# Minibinder variants against a Paenibacillus PilZ domain protein

The target was a PilZ domain-containing protein from Paenibacillus.

Target sequence: MLQERQHQITVSIRVMKIGELNIHGKSHSVTPLELLPSGLVFLCPWEIPIHTNVILGYEIDDNVDHILLSGRIESRGLFYGRQLYHTEFYTDGDKKTRIVGMLNRMMFGHNDSNKISLYN

Starting binder: MSKKSLKEEEKLKEEFRKARKKTIAEFEKVTGLDYKDIANRALKGEKTDDKKIKKAMEIAKLIYSIDNN

This is the structural model for those sequences.
Amino acid sequence: MLQERQHQITVSIRVMKIGELNIHGKSHSVTPLELLPSGLVFLCPWEIPIHTNVILGYEIDDNVDHILLSGRIESRGLFYGRQLYHTEFYTDGDKKTRIVGMLNRMMFGHNDSNKISLYN
Amino acid sequence: MSKKSLKEEEKLKEEFRKARKKTIAEFEKVTGLDYKDIANRALKGEKTDDKKIKKAMEIAKLIYSIDNN
């Protein structure tokens, strides 16, 4: 339980661009529901327009790695009255690998823990 | 609060203030509309059939939400 929380992933977003309009606002912490190398599903109180090309910036941190990404919104829905966003990252192979690393740390904890367990 | 911590807060507030001004300027440049007018109309719940105004109101409302969160 405590070991799993040691690698908890936190996510912050900012709106970078709406159509041609550049947005120069601060990042906002959001509730991540699903993280994949390809994208993110999250809850956010903001009503972000989805019928215009919107580019989001992401800061994803698990206390081991800190990844800066951008991406676009695929769809918006409601989840118990809250705005739910499905988004796709603009990633390259390096950032995808780093996200996989974060996910592995979250699911399996520290790599040394698994190795130590085999010899103990 | 320490003197250094207060100084850091003032720098952050100034950076956000500059960012807000820049965003509003970008809004007005791209839309050709007055941000204060459009944001006030959106916050009052004004309805319109003009697609350009409707989109501008959605954007202005978001800018307002970012500034106040």
């Amino acid at each position: 339980m405590l070991q799993e929380r040691q690698h908890q992933i936190t996510v912050s977003i900012r709106v970078m661009k709406i159509g041609e309009l550049n947005i120069h606002g601060k990042s906002h912490s959001v509730t991540p529901l699903e993280l994949l190398p390809s994208g993110l599903v999250f809850l956010c109180p903001w009503e972000i327009p989805i019928h215009t090309n919107v580019i989001l910036g992401y800061e994803i941190d698990d206390n081991v790695d800190h990844i800066l990404l951008s991406g676009r919104i695929e769809s918006r829905g409601l989840f118990y009255g809250r705005q739910l966003y499905h988004t796709e990252f603009y990633t390259d192979g390096d950032k995808k690998t780093r996200i996989v690393g974060m996910l592995n740390r979250m699911m399996f904890g520290h790599n040394d823990s698994n190795k130590i367990s085999l010899y103990n | 609060m320490s003197k250094k911590s207060l100084k850091e807060e003032e720098k952050l507030k100034e950076e956000f203030r500059k960012a807000r001004k820049k965003t509003i300027a970008e809004f007005e440049k791209v839309t050709g509309l007055d941000y204060k007018d459009i944001a006030n109309r959106a916050l009052k719940g004004e309805k319109t059939d003009d697609k350009k105004i409707k989109k501008a109101m959605e954007i202005a409302k978001l800018i307002y939400s970012i500034d106040n969160n």

Nothing was measured in a lab: every structure and outcome here was a computed prediction.

## 1. E58Q and I59M

Should E58Q and I59M be adopted, the prediction ran, the target would be held about equally tightly. Both swaps were in binder helix 3. Q58 settled against target P49, which E58 had only grazed, and M59 reached target L21 while keeping the isoleucine's contact with I18. The extra contact brought no clear benefit, so the starting binder remained the working design.

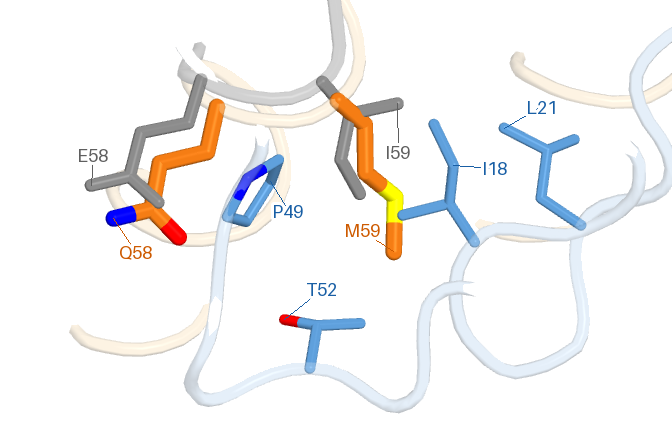
E58Q and I59M near target I18, L21, P49 and T52, with old side chains gray, new ones orange and target residues blue. The close-ups each come from a single predicted structure, whose polar contacts are dashed; the text counts only contacts that most of the models share.

## 2. I59M and K61E

I59M with K61E: a worse predicted binder. K61, in helix 3, had formed a salt bridge with target E47, and the variant could not be placed reliably on the target. Since I59M had been tolerated in design 1, the likelier cause was the charge reversal, which would set two acidic side chains against each other. Neither swap was kept.

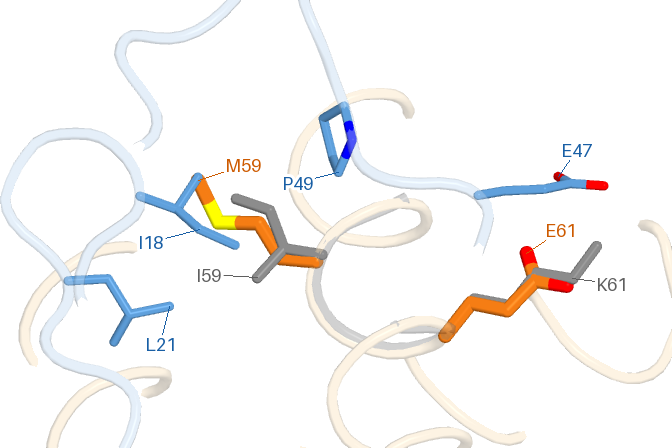
I59M and K61E overlaid on the earlier pose, with target I18, L21, E47 and P49.

## 3. D67Y

With D67Y applied, predicted binding to the target was enhanced. D67, near the end of helix 3, had lacked a stable partner. The tyrosine lay against target G25 and hydrogen-bonded to the backbone of H24 and G25. Its greater reach probably suited this loop, where glycine leaves the main chain accessible to a flat ring. This became the working design.

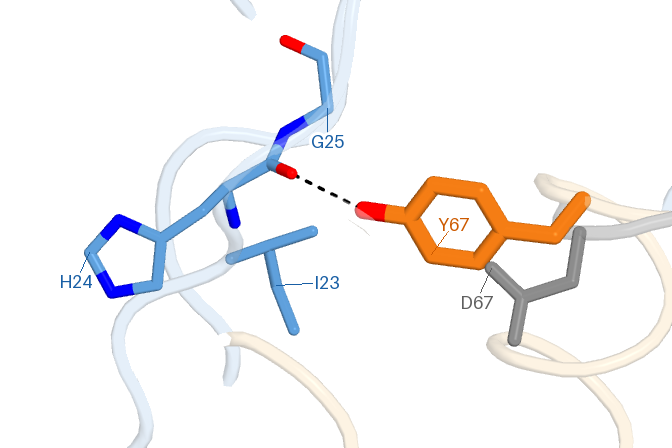
D67Y beside target I23, H24 and G25.

## 4. I63T and I66K

If I63T and I66K were made, binding was expected to be severely compromised. In helix 3, I66 had rested on target V15 and W46, while I63 had brushed target L21 and I23. The variant had no dependable binding mode. A charge facing that hydrophobic patch was a plausible cause, although the more polar threonine could also have contributed. Both swaps were dropped.

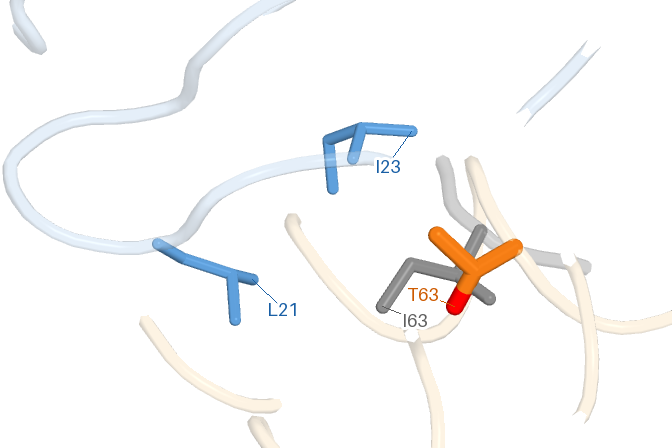
I63T overlaid on the earlier pose, with target L21 and I23.

## 5. F16Q and T23V

Should F16Q and T23V be adopted, the modelled hold on the target would be weaker. In helix 1, Q16 still met target K26 and V23 still met target I23. Valine, however, lacks the hydroxyl of T23, and the hydrogen bond to the target's H24 backbone disappeared. Binder A19, K22 and Y67 also lost their contacts with H24, although L62 gained target P49 and V54. Loosening around H24 may have explained the result, and the pair was set aside.

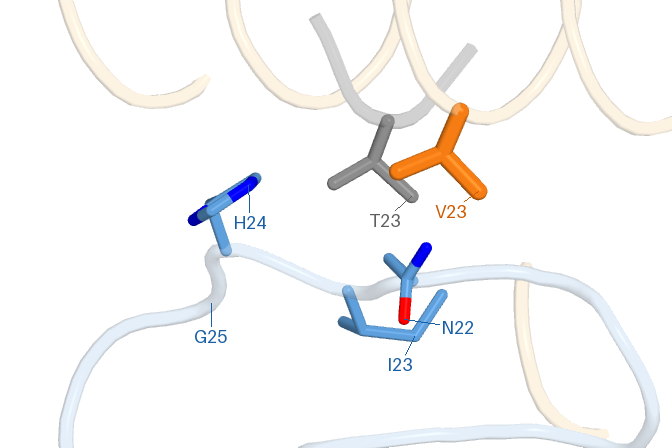
T23V beside target N22, I23, H24 and G25.

## 6. R20S and L62V

R20S with L62V: a worse binder in the prediction. L62, in helix 3, had spanned target V15, I18, W46 and I48, but the shorter valine reached only I18. The binder shifted, losing the K61 salt bridge and the packing of S65 and Y67 on target W46 and G25, respectively. R20S removed only a faint contact between helix 1 and target H24, so an underfilled hydrophobic patch seemed the better explanation. The working design stood.

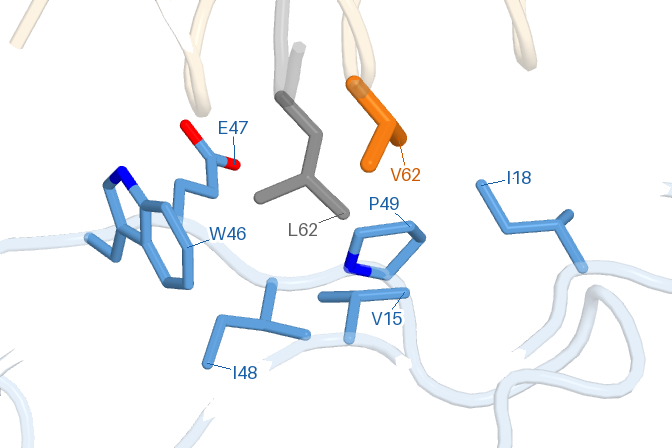
L62V among target V15, I18, W46 and I48.

## 7. V30M and E58A

With V30M and E58A applied, computed binding was roughly maintained. M30, in helix 1, leaned on target L21, where valine had only skimmed E20 and L21. A58 retained the contact with target P49, suggesting that it needed no charge. Elsewhere, helix 3 gained packing while helix 1 lost contacts, including the hydrogen bond from T23 to target H24. These changes may have cancelled out, and neither swap was retained.

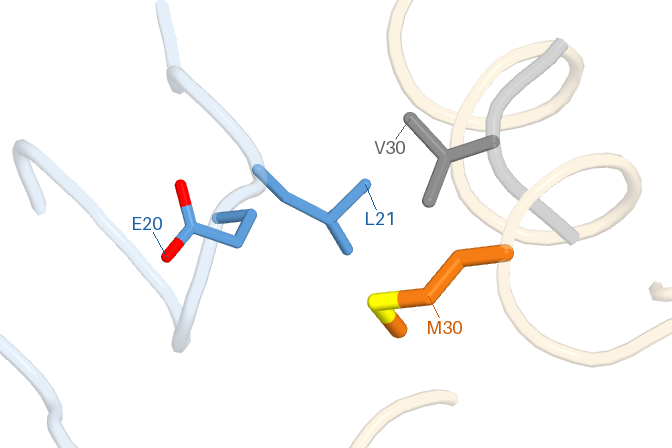
V30M beside target E20 and L21.

## 8. F16K and T23A

If F16K and T23A were made, binding was predicted to suffer. K16 made only glancing contact with target K26, where phenylalanine had packed, and brought like charges together. A23 scarcely reached target I23 and lost the bond to the H24 backbone, while binder A19 also came away from H24. Either swap could have loosened helix 1, and both were discarded.

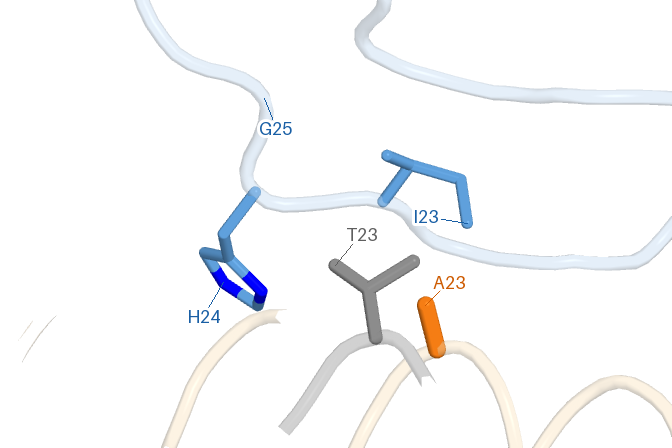
T23A beside target I23, H24 and G25.

## 9. F16E and I63W

Should F16E and I63W be adopted, the target was expected to be held far more weakly. F16 had lain against target K26, and I63 had sat at the fringe of target L21 and I23. No trustworthy complex emerged, leaving the new contacts unknown. Tryptophan may have been too bulky beside that loop, but its effect could not be separated from that of F16E. Neither went forward.

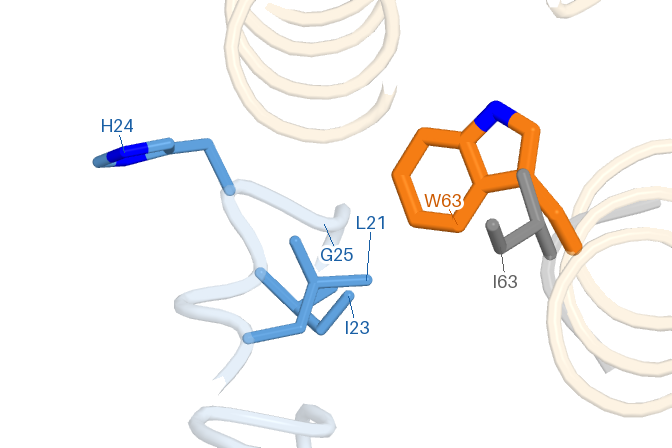
I63W beside target L21, I23, H24 and G25.

## 10. F27I and L62W

F27I with L62W: a far worse predicted binder. F27, in helix 1, had covered target L21, and L62 had occupied the patch around target V15, I18, W46 and I48. The variant's placement was uncertain. Together with design 6, this suggested that position 62 suited a medium-sized side chain, though losing the F27 ring may also have mattered. The pair was rejected.

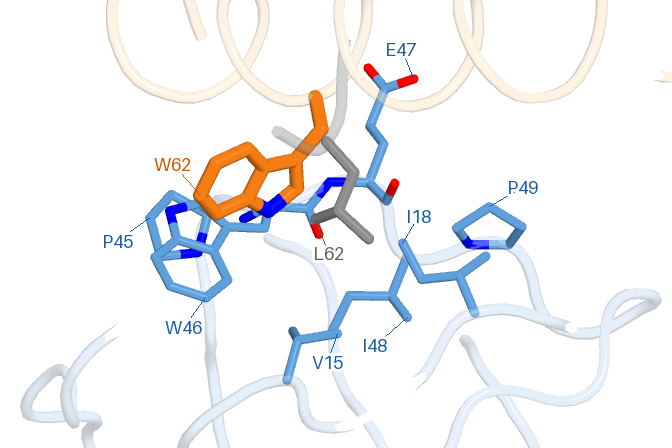
L62W overlaid on the earlier pose, with target V15, I18, W46 and I48.

## 11. F27A and Y67F

With F27A and Y67F applied, modelled binding was reduced. Alanine removed the ring that had met target L21, and phenylalanine removed the hydroxyl available for bonding to the target's H24 and G25 backbone. Either loss was a plausible cause, but no reliable structure was available to help distinguish them. The working design kept F27 and Y67.

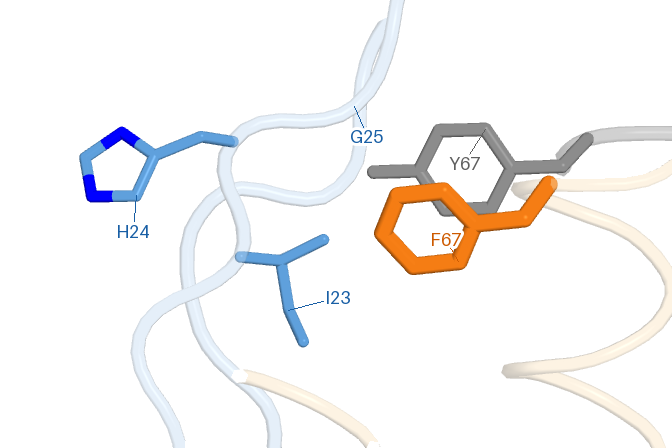
Y67F beside target I23, H24 and G25.

## 12. I66M

If I66M were made, predicted binding would be essentially untouched. Methionine preserved the contacts with target V15 and W46 and added I23, while binder Y67 stopped resting on target G25. This helix 3 position apparently accepted another hydrophobic side chain of similar size. The swap offered no clear advantage and was not kept.

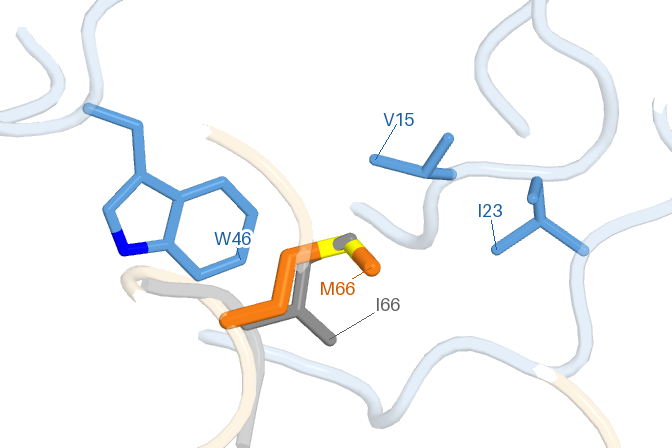
I66M among target V15, I23 and W46.

## 13. E58F and Y67E

Should E58F and Y67E be adopted, the computed grip on the target would be far weaker. E58 had contacted target P49 and Y67 had bonded to the target's H24 and G25 backbone, but the variant found no convincing fit. Position 58 had tolerated glutamine and alanine, which pointed toward the loss of tyrosine, although a bulky F58 could have added to the damage. Both were dropped.

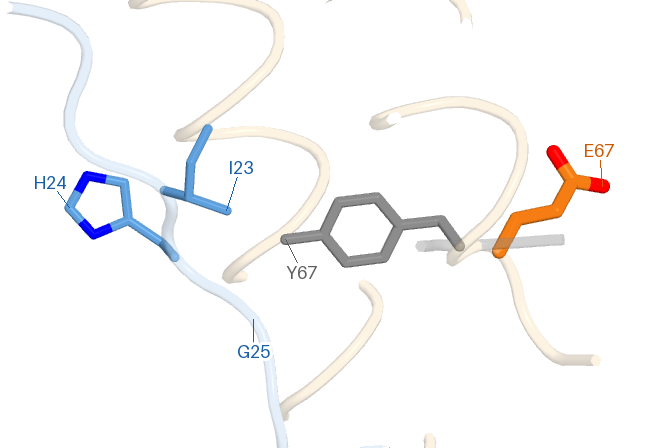
Y67E overlaid on the earlier pose, with target I23, H24 and G25.

## 14. L12K

L12K: no appreciable change in predicted binding. Neither leucine nor lysine made lasting contact with the target from this part of helix 1, which probably explained why such different chemistry mattered so little. The working design kept L12.

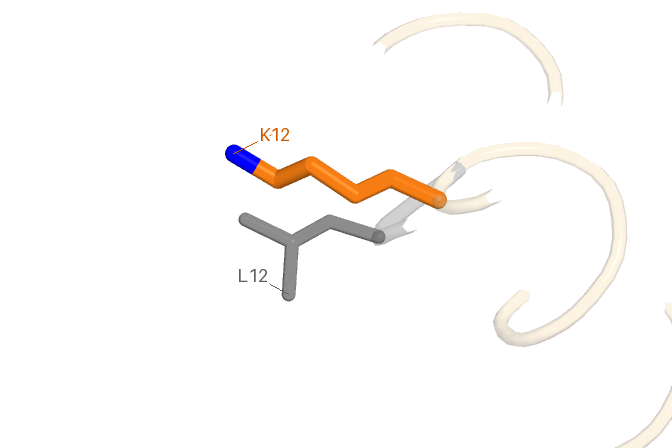
L12K, with no target residue near enough to be drawn.

## 15. E26D and L62P

With E26D and L62P applied, expected binding was sharply reduced. E26, in helix 1, had leaned on target L21, while L62 had filled the hydrophobic patch beside target W46. The variant could not be positioned with confidence. Proline lacks both leucine's reach and the backbone NH that a helix relies on, making it the likelier cause. Neither swap was carried forward.

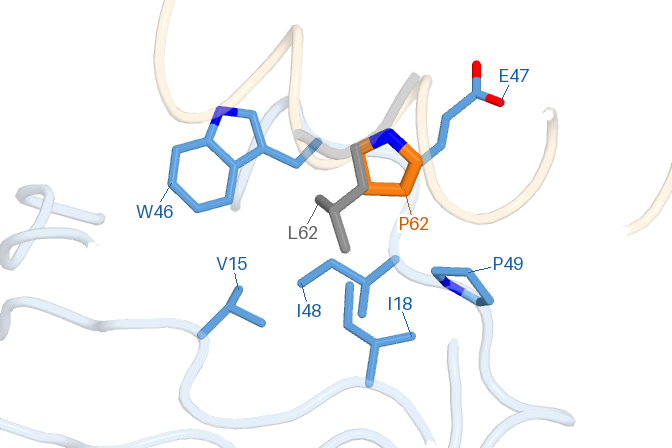
L62P overlaid on the earlier pose, with target V15, I18, W46 and I48.

## 16. V30I and K55E

If V30I and K55E were made, binding was predicted to improve. I30 packed against target E20 and L21, which the smaller valine had hardly reached, although binder E26 lost its contact with L21. Position 55, in helix 3, had no steady partner before or after. The contacts favored V30I as the explanation, but a longer-range charge effect from K55E remained possible. Both joined D67Y in the working design.

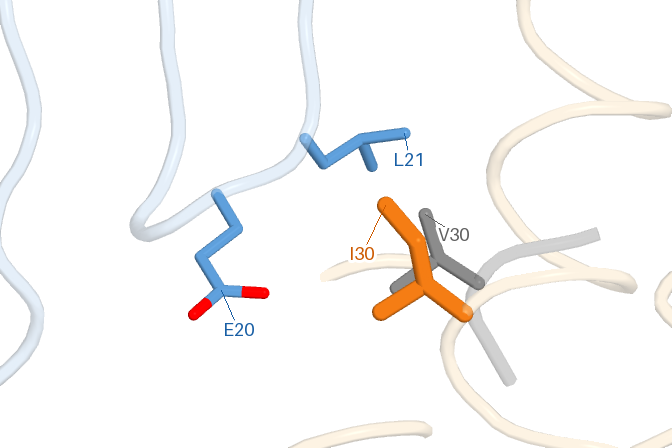
V30I beside target E20 and L21.

## 17. K22Q and E26Y

Should K22Q and E26Y be adopted, the target was predicted to be held about as tightly as before. Both helix 1 residues gave up target H24, which K22 had packed against and E26 had hydrogen-bonded to, and binder T23 lost its bond there too. In exchange, Y26 met target L21, while binder L62 traded target I48 for P49 and V54. The new packing may have offset the losses, and the working design was unchanged.

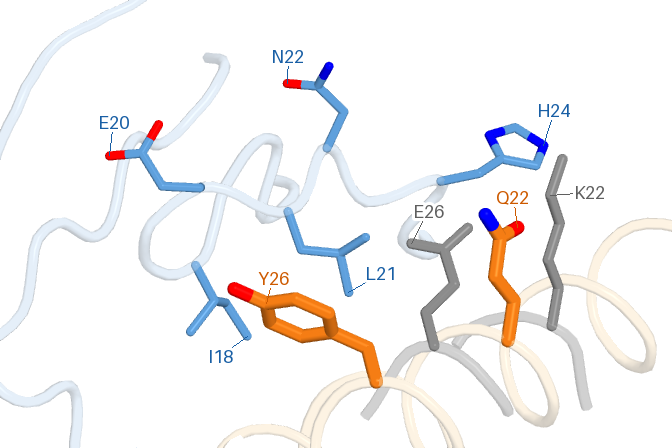
K22Q and E26Y near target I18, E20, L21, N22 and H24.

## 18. F16A and S65Q

F16A with S65Q: a better predicted binder. In helix 3, Q65 kept serine's contact with target W46 and extended to E47, packing against it and hydrogen-bonding to both its backbone and side chain. F16 no longer had a stable target contact in the working design, and A16 made none. Glutamine's longer reach and amide group probably supplied the gain, though the swaps were not tested separately. Both were kept.

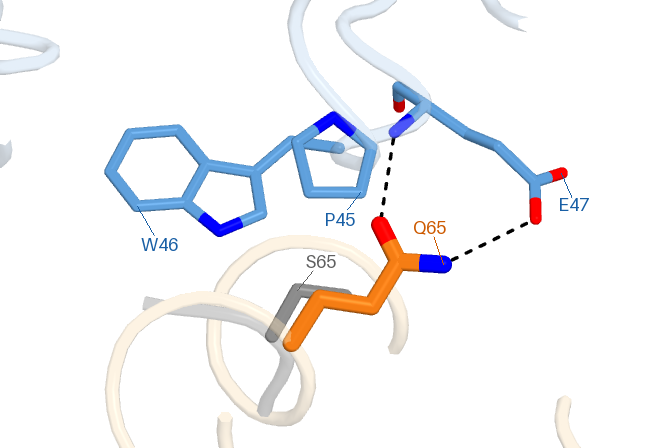
S65Q beside target P45, W46 and E47.

## The overall best design

Design 18 ranked highest, combining F16A, V30I, K55E, S65Q and D67Y. It was predicted to bind far better than the start, with a confidently modelled interface.

Final binder: MSKKSLKEEEKLKEEARKARKKTIAEFEKITGLDYKDIANRALKGEKTDDKKIKEAMEIAKLIYQIYNN

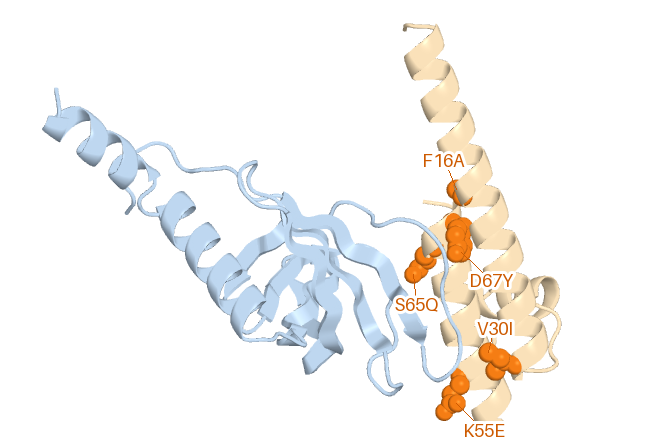
The final complex, with the target pale blue, the binder pale orange and side chains that differ from the start as orange spheres.

## What the predictions favored

On binder helix 3, the predictions favored medium-sized hydrophobic residues facing target V15, I18, W46 and I48: leucine at 62, and isoleucine or methionine at 59 and 66. Polar contacts flanked this core, with K61 and Q65 engaging target E47 and Y67 bonding to the target's H24 backbone. Only the gain from Y67 was isolated by a single swap.

On helix 1, they favored hydrophobic F27 and I30 against target L21, and a small hydroxyl-bearing T23 against target I23 and H24. Binder A19, K22 and E26 also met H24, though the latter two could be replaced together. Position 12 accepted lysine, and position 58 accepted glutamine or alanine.

Swaps to avoid, all inferred from paired changes, were valine, tryptophan or proline at 62, an acid at 61 or 67, lysine at 66, threonine or tryptophan at 63, and loss of the T23 hydroxyl or F27 ring.